Target, endolysin: MARVQFKQRESTDAIFVHCSATKPSQNVGVREIRQWHKEQGWLDVGYHFIIKRDGTVEAGRDEMAVGSHAKGYNHNSIGVCLVGGIDDKGKFDANFTPAQMQSLRSLLVTLLAKYEGAVLRAHHEVAPKACPSFDLKRWWEKNELVTSDRG

Starting binder: QDIIFYADEFENMDPNDEKDIKTIKKYYRIIMAEIGLTSPLENLSPKEKLKYIRRFLLKVAEKQQ

All structures here are computed, and each effect comes from comparing predicted interfaces rather than from measurement.

## Design 1: D8K

D8K is predicted to make binding weaker. In the starting binder, Asp8 lies in the first helix, against target Lys7 and Val66. With lysine there, the complex cannot be modelled reliably, so the new contacts are unknown. A positive charge beside the target's own lysine is a plausible cause. The starting binder remains the baseline.

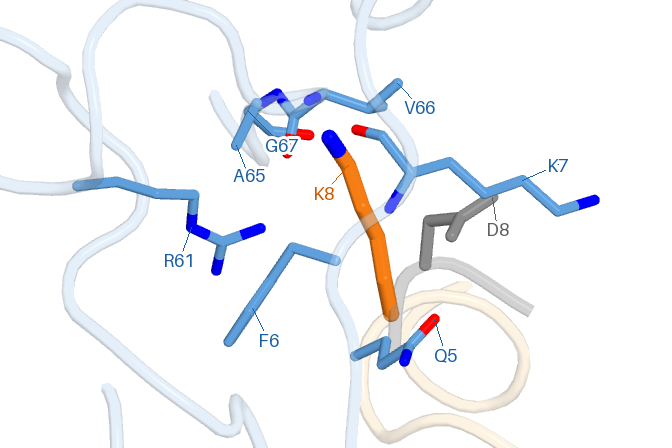
D8K overlaid on the earlier pose near target Lys7, Arg61 and Val66, with the old side chain gray, the new one orange and target residues blue. These views use one predicted model apiece and draw its polar contacts as dashes; the text goes by what most predictions agree on, which may be fewer bonds.

## Design 2: N12M

Here N12M raises predicted binding by a large margin. Binder Asn12, in the loop after the first helix, only grazes target Asn74. Methionine instead settles against target Trp42, Ser68, His69, Ala70 and Lys71, and binder Glu11 gains a backbone hydrogen bond to Trp42. A few contacts elsewhere lapse, but the flexible, nonpolar side chain appears to fill a site that asparagine leaves vacant. N12M enters the baseline.

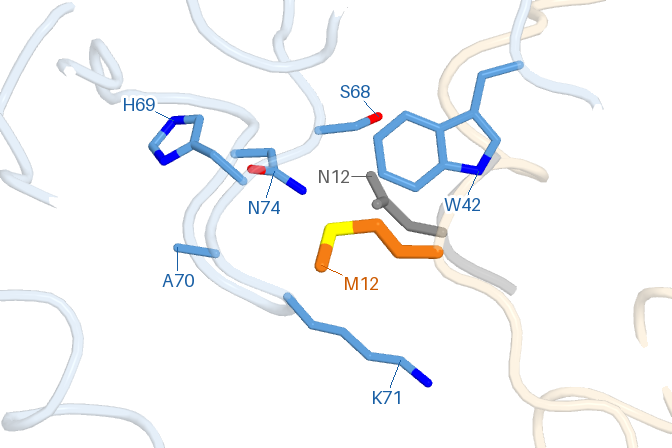
N12M among target Trp42, Ser68, His69, Ala70 and Lys71, with the old binder overlaid on the new pose.

## Design 3: M12E

The computed consequence of M12E is greatly weakened binding. Glutamate forms a hydrogen bond to target Asn74 but gives up all of methionine's packing, and binder Glu11 loses its hydrogen bonds to target Trp42 and Ser68. The two side chains are similar in length, which suggests that this site needs nonpolar surface as well as reach. The baseline keeps Met12.

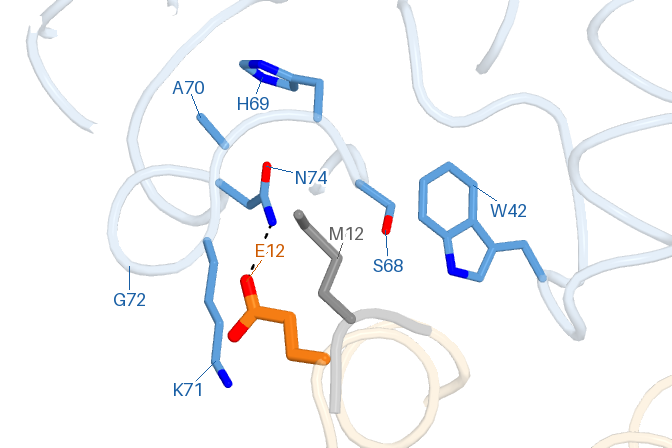
M12E beside target Trp42, His69, Lys71 and Asn74.

## Design 4: D8Q+V60R

D8Q+V60R makes modelled binding much weaker. Binder Gln8 keeps aspartate's contact with target Phe6 and its hydrogen bond to the Lys7 backbone, and adds one to the Val66 backbone, but binder Glu9 loses its salt bridge to Lys7. In the third helix, binder Val60 rests against Ala2, Arg3 and Val4 of the target's N-terminal strand, whereas arginine finds no stable partner. Lost packing and lost negative charge could each contribute, and the pair does not separate them. Neither swap is kept.

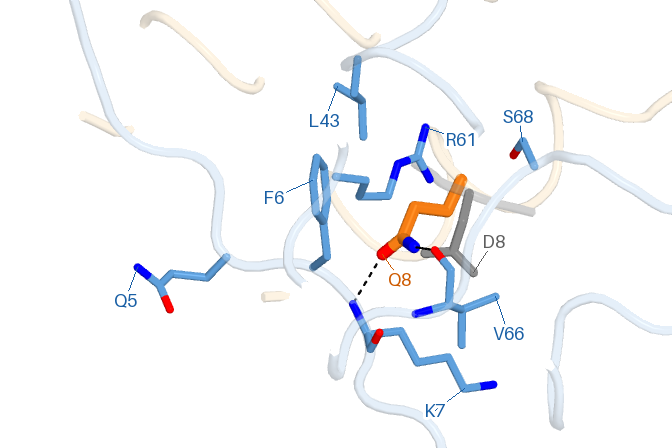
D8Q near target Phe6, Lys7 and Val66.

## Design 5: F5M

Here F5M keeps predicted binding about steady. Binder residue 5 belongs to a strand that pairs with the target's N-terminal strand. Methionine loses phenylalanine's contact with target Ala2 but retains the backbone hydrogen bonds to Arg3 and Gln5. The position seems to contribute mainly through its backbone, leaving the ring dispensable. With no clear gain, the baseline keeps Phe5.

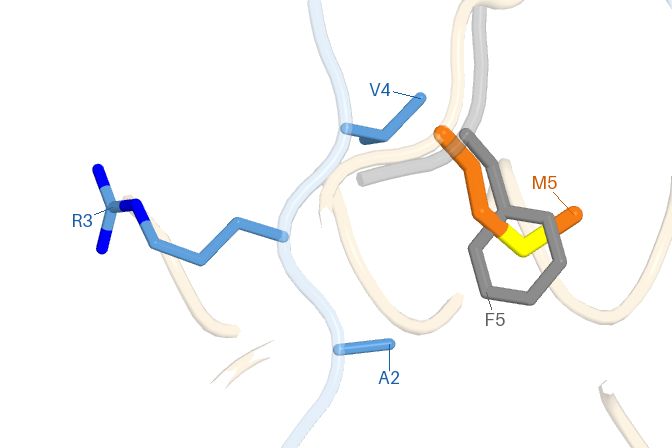
F5M alongside target Ala2, Arg3 and Val4.

## Design 6: E11Q

The expected consequence of E11Q is sharply weakened binding. Glu11, in the binder's first helix, forms a salt bridge with target Arg61 and hydrogen bonds to Ser68 and the backbones of Trp42 and Leu43. Glutamine preserves those hydrogen bonds and shifts some packing from Ser68 to Phe6, but the salt bridge disappears. Because the swap removes charge while barely altering shape, the pairing with Arg61 is probably central to the interface. Glu11 stays.

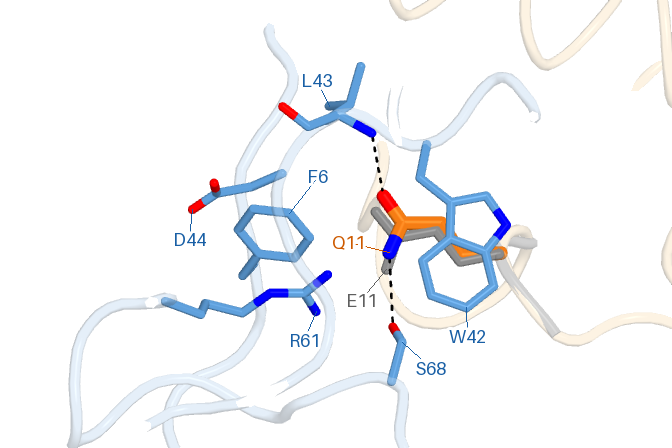
E11Q among target Trp42, Leu43, Arg61 and Ser68.

## Design 7: Y6F+L57F

Y6F+L57F is predicted to make binding weaker. On the binder's strand, Phe6 touches target Gln5 and Lys7 just as tyrosine does, and in the third helix Phe57 meets target Val4 just as leucine does. The differences lie elsewhere: binder Asp8 loses its hold on target Phe6 and the Lys7 backbone, and binder Phe10 replaces Ala61 against target Leu43. The interface may have shifted, but the contacts do not show which swap is responsible. The baseline is unchanged.

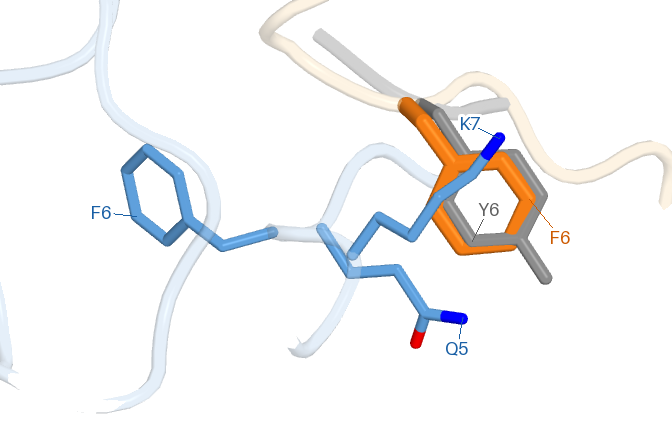
Y6F beside target Gln5, Phe6 and Lys7.

## Design 8: A7S

Here A7S lowers computed binding substantially. Binder Ala7 opens the first helix, its methyl group tucked against target Phe6 and Leu43. Serine keeps the backbone hydrogen bond to target Gln5 and the contact with Phe6, but no longer meets Leu43. Neighbouring binder Asp8 also loses contact with target Phe6 and Val66, along with its hydrogen bond to Lys7. A hydroxyl is probably costly in this snug, hydrophobic spot. Ala7 is retained.

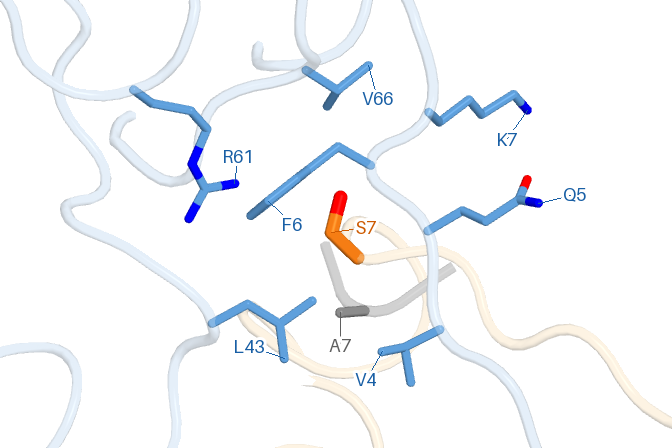
A7S near target Gln5, Phe6 and Leu43.

## Design 9: M12F

The predicted consequence of M12F is greatly weakened binding. The binder's new ring still reaches target Trp42, Ser68, His69 and Lys71, but misses Ala70, and binder Asp20 loses a salt bridge to Lys71. Hydrophobicity alone thus appears insufficient. Taken with the asparagine and glutamate variants, the result suggests a site that suits a slender, nonpolar chain able to bend to its shape. Met12 remains in the baseline.

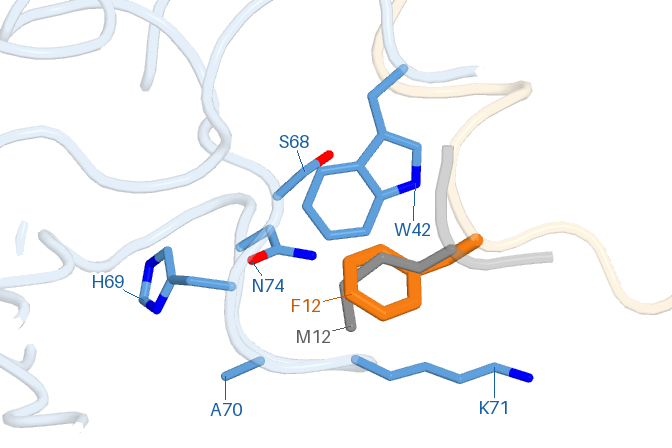
M12F among target Trp42, Ser68, His69, Ala70 and Lys71.

## Design 10: F5D+M12E

F5D+M12E makes expected binding far weaker. No dependable arrangement of the complex emerges. M12E is already very damaging alone, so losing methionine's fit beside target Trp42 could account for much of the drop. Aspartate is a poor strand former and might also unsettle the binder's pairing with target Arg3 and Gln5, but its share is unknown. Both swaps are dropped.

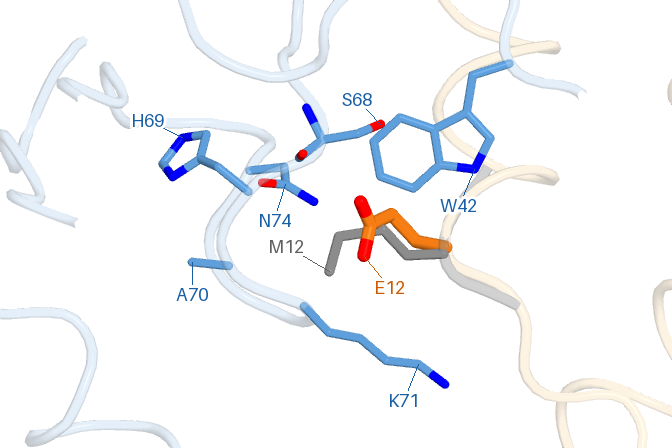
M12E overlaid on the earlier pose near target Trp42, His69 and Lys71.

## Design 11: L57I

Here L57I holds modelled binding roughly steady. In the binder's third helix, isoleucine touches target Val4 as leucine does, while nearby binder Ala61 moves its contact from target Leu43 to Val4. This hydrophobic patch seems to accept either branching pattern in a side chain of this size. The baseline keeps Leu57.

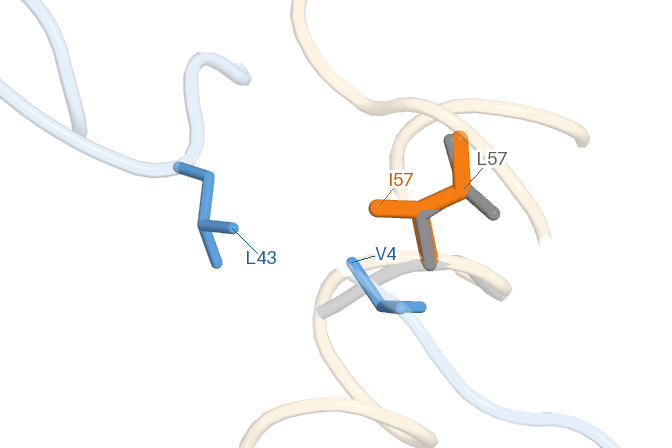
L57I next to target Val4 and Leu43.

## Design 12: E11M+D17W

The computed consequence of E11M+D17W is severely weakened binding. The binder can no longer be placed on the target with any certainty. Methionine at position 11 can form neither glutamate's salt bridge to target Arg61 nor its side-chain hydrogen bonds, so the drop is consistent with E11Q. Binder Asp17, in a loop, only brushes target Lys71, and the effect of tryptophan there cannot be isolated. Neither swap carries forward.

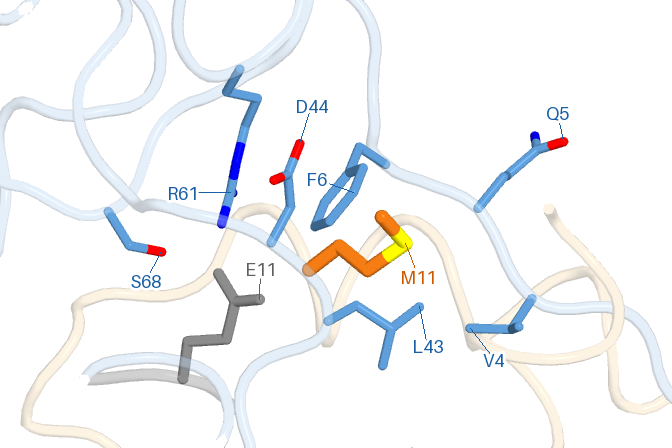
E11M overlaid on the earlier pose near target Leu43, Arg61 and Ser68.

## Design 13: L58Q

L58Q is predicted to make binding stronger. Binder Leu58, in the third helix, lies against target Gly41 and Leu43. Glutamine preserves that packing and adds hydrogen bonds to the backbones of target Lys38 and Trp42, where a helix gives way to a loop. Its amide probably satisfies exposed backbone groups that leucine can only cover. L58Q joins N12M in the baseline.

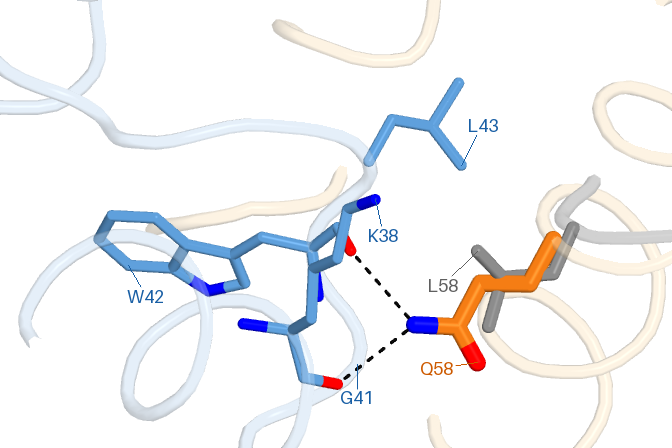
L58Q beside target Lys38, Gly41, Trp42 and Leu43.

## Design 14: D8R

Here D8R lowers predicted binding steeply. In the baseline, binder Asp8 nestles against target Phe6, Lys7 and Val66 and forms a hydrogen bond to the Lys7 backbone. Arginine, like lysine before it, leaves the binder without a credible position on the target. Both place a long, positive side chain near target Lys7 and Arg61, so repulsion and crowding are likely explanations. Asp8 stays.

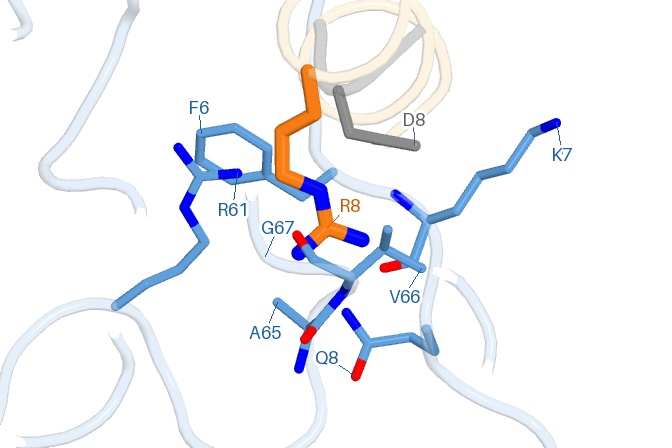
D8R overlaid on the earlier pose near target Phe6, Lys7, Arg61 and Val66.

## Design 15: E34Y

The modelled consequence of E34Y is essentially preserved binding. Glu34, in the binder's second helix, forms a hydrogen bond to the backbone of target Met1. Tyrosine bonds to the Ala2 backbone instead and leans on both residues, while binder Phe56 loses contact with Ala2. The gains and losses appear to cancel, and the baseline keeps Glu34.

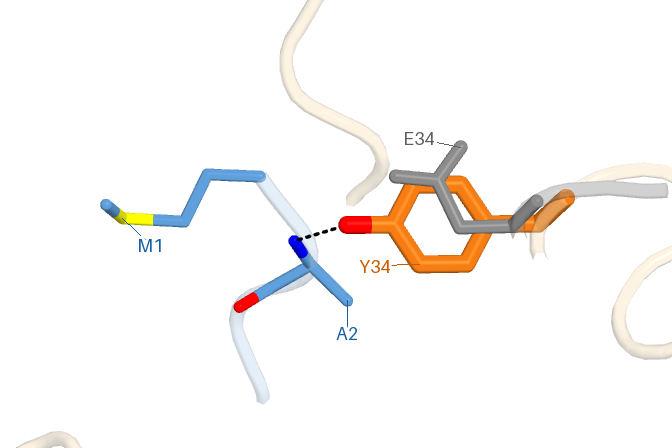
E34Y beside target Met1 and Ala2.

## Design 16: D2E+F5L

D2E+F5L makes computed binding stronger. Both swaps lie in the binder's strand. Asp2 merely rests against target Arg3, whereas the longer Glu2 also forms a salt bridge with it. Binder Leu5 gives up the contact with target Ala2 but keeps the backbone hydrogen bonds to Arg3 and Gln5, as methionine does in design 5. The salt bridge is a plausible source of the gain, although neither swap is tested alone. Both enter the baseline.

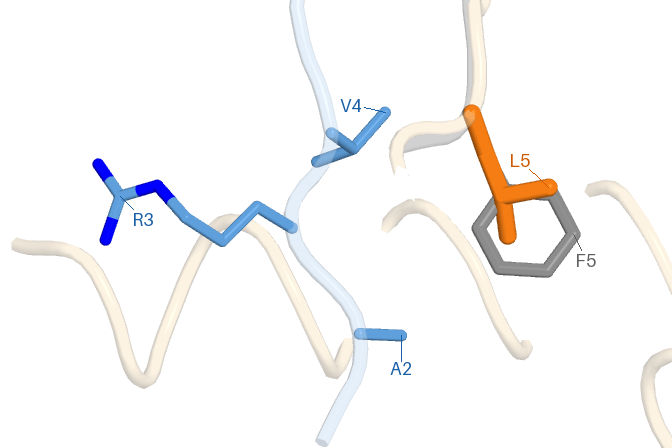
F5L alongside target Ala2, Arg3 and Val4.

## Design 17: L57I

Here L57I, applied to the updated baseline, again keeps predicted binding about steady. Binder Ile57 maintains the contact with target Val4 and now also reaches Leu43. The added contact brings no clear benefit, consistent with leucine and isoleucine serving equally well at this patch. The baseline retains Leu57.

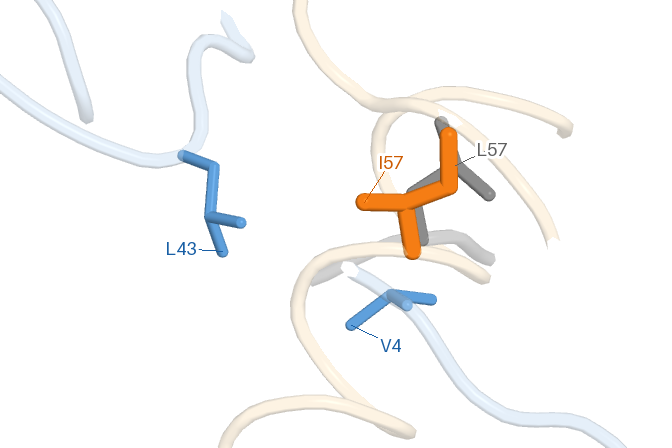
L57I against target Val4 and Leu43.

## Final design and target preferences

The best binder overall is design 16. It carries D2E+F5L+N12M+L58Q and is predicted to bind far more strongly than the starting binder, through a confidently modelled interface.

Final binder: QEIILYADEFEMMDPNDEKDIKTIKKYYRIIMAEIGLTSPLENLSPKEKLKYIRRFLQKVAEKQQ

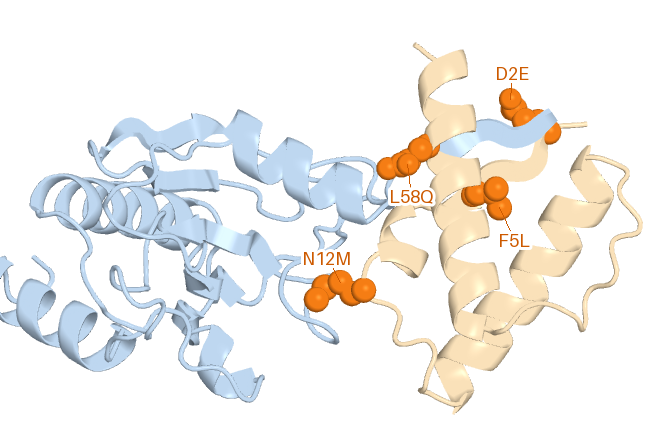
The final complex, with the target pale blue, the binder pale orange and the side chains that differ from the start shown as orange spheres.

The predictions favor a binder whose N-terminal strand pairs backbone to backbone with target Met1, Arg3 and Gln5, followed by a short run of closely matched side chains. Binder position 7 suits a small, nonpolar alanine against target Phe6 and Leu43, and position 8 suits aspartate beside target Lys7. Position 11 calls for a negative charge facing target Arg61. Position 12 does best with flexible, nonpolar methionine between target Trp42 and the loop from Ser68 to Lys71.

Further out, the predictions favor glutamine at binder position 58, where it can pack and also bond to the target backbone. Glutamate at position 2, reaching target Arg3, and valine at position 60, covering the target's strand, have support only from paired swaps. Binder positions 5, 34 and 57 tolerate some variation. The changes to avoid, on these predictions, are a hydroxyl at position 7, a positive charge at position 8, loss of the charge at position 11, and a polar side chain or rigid ring at position 12.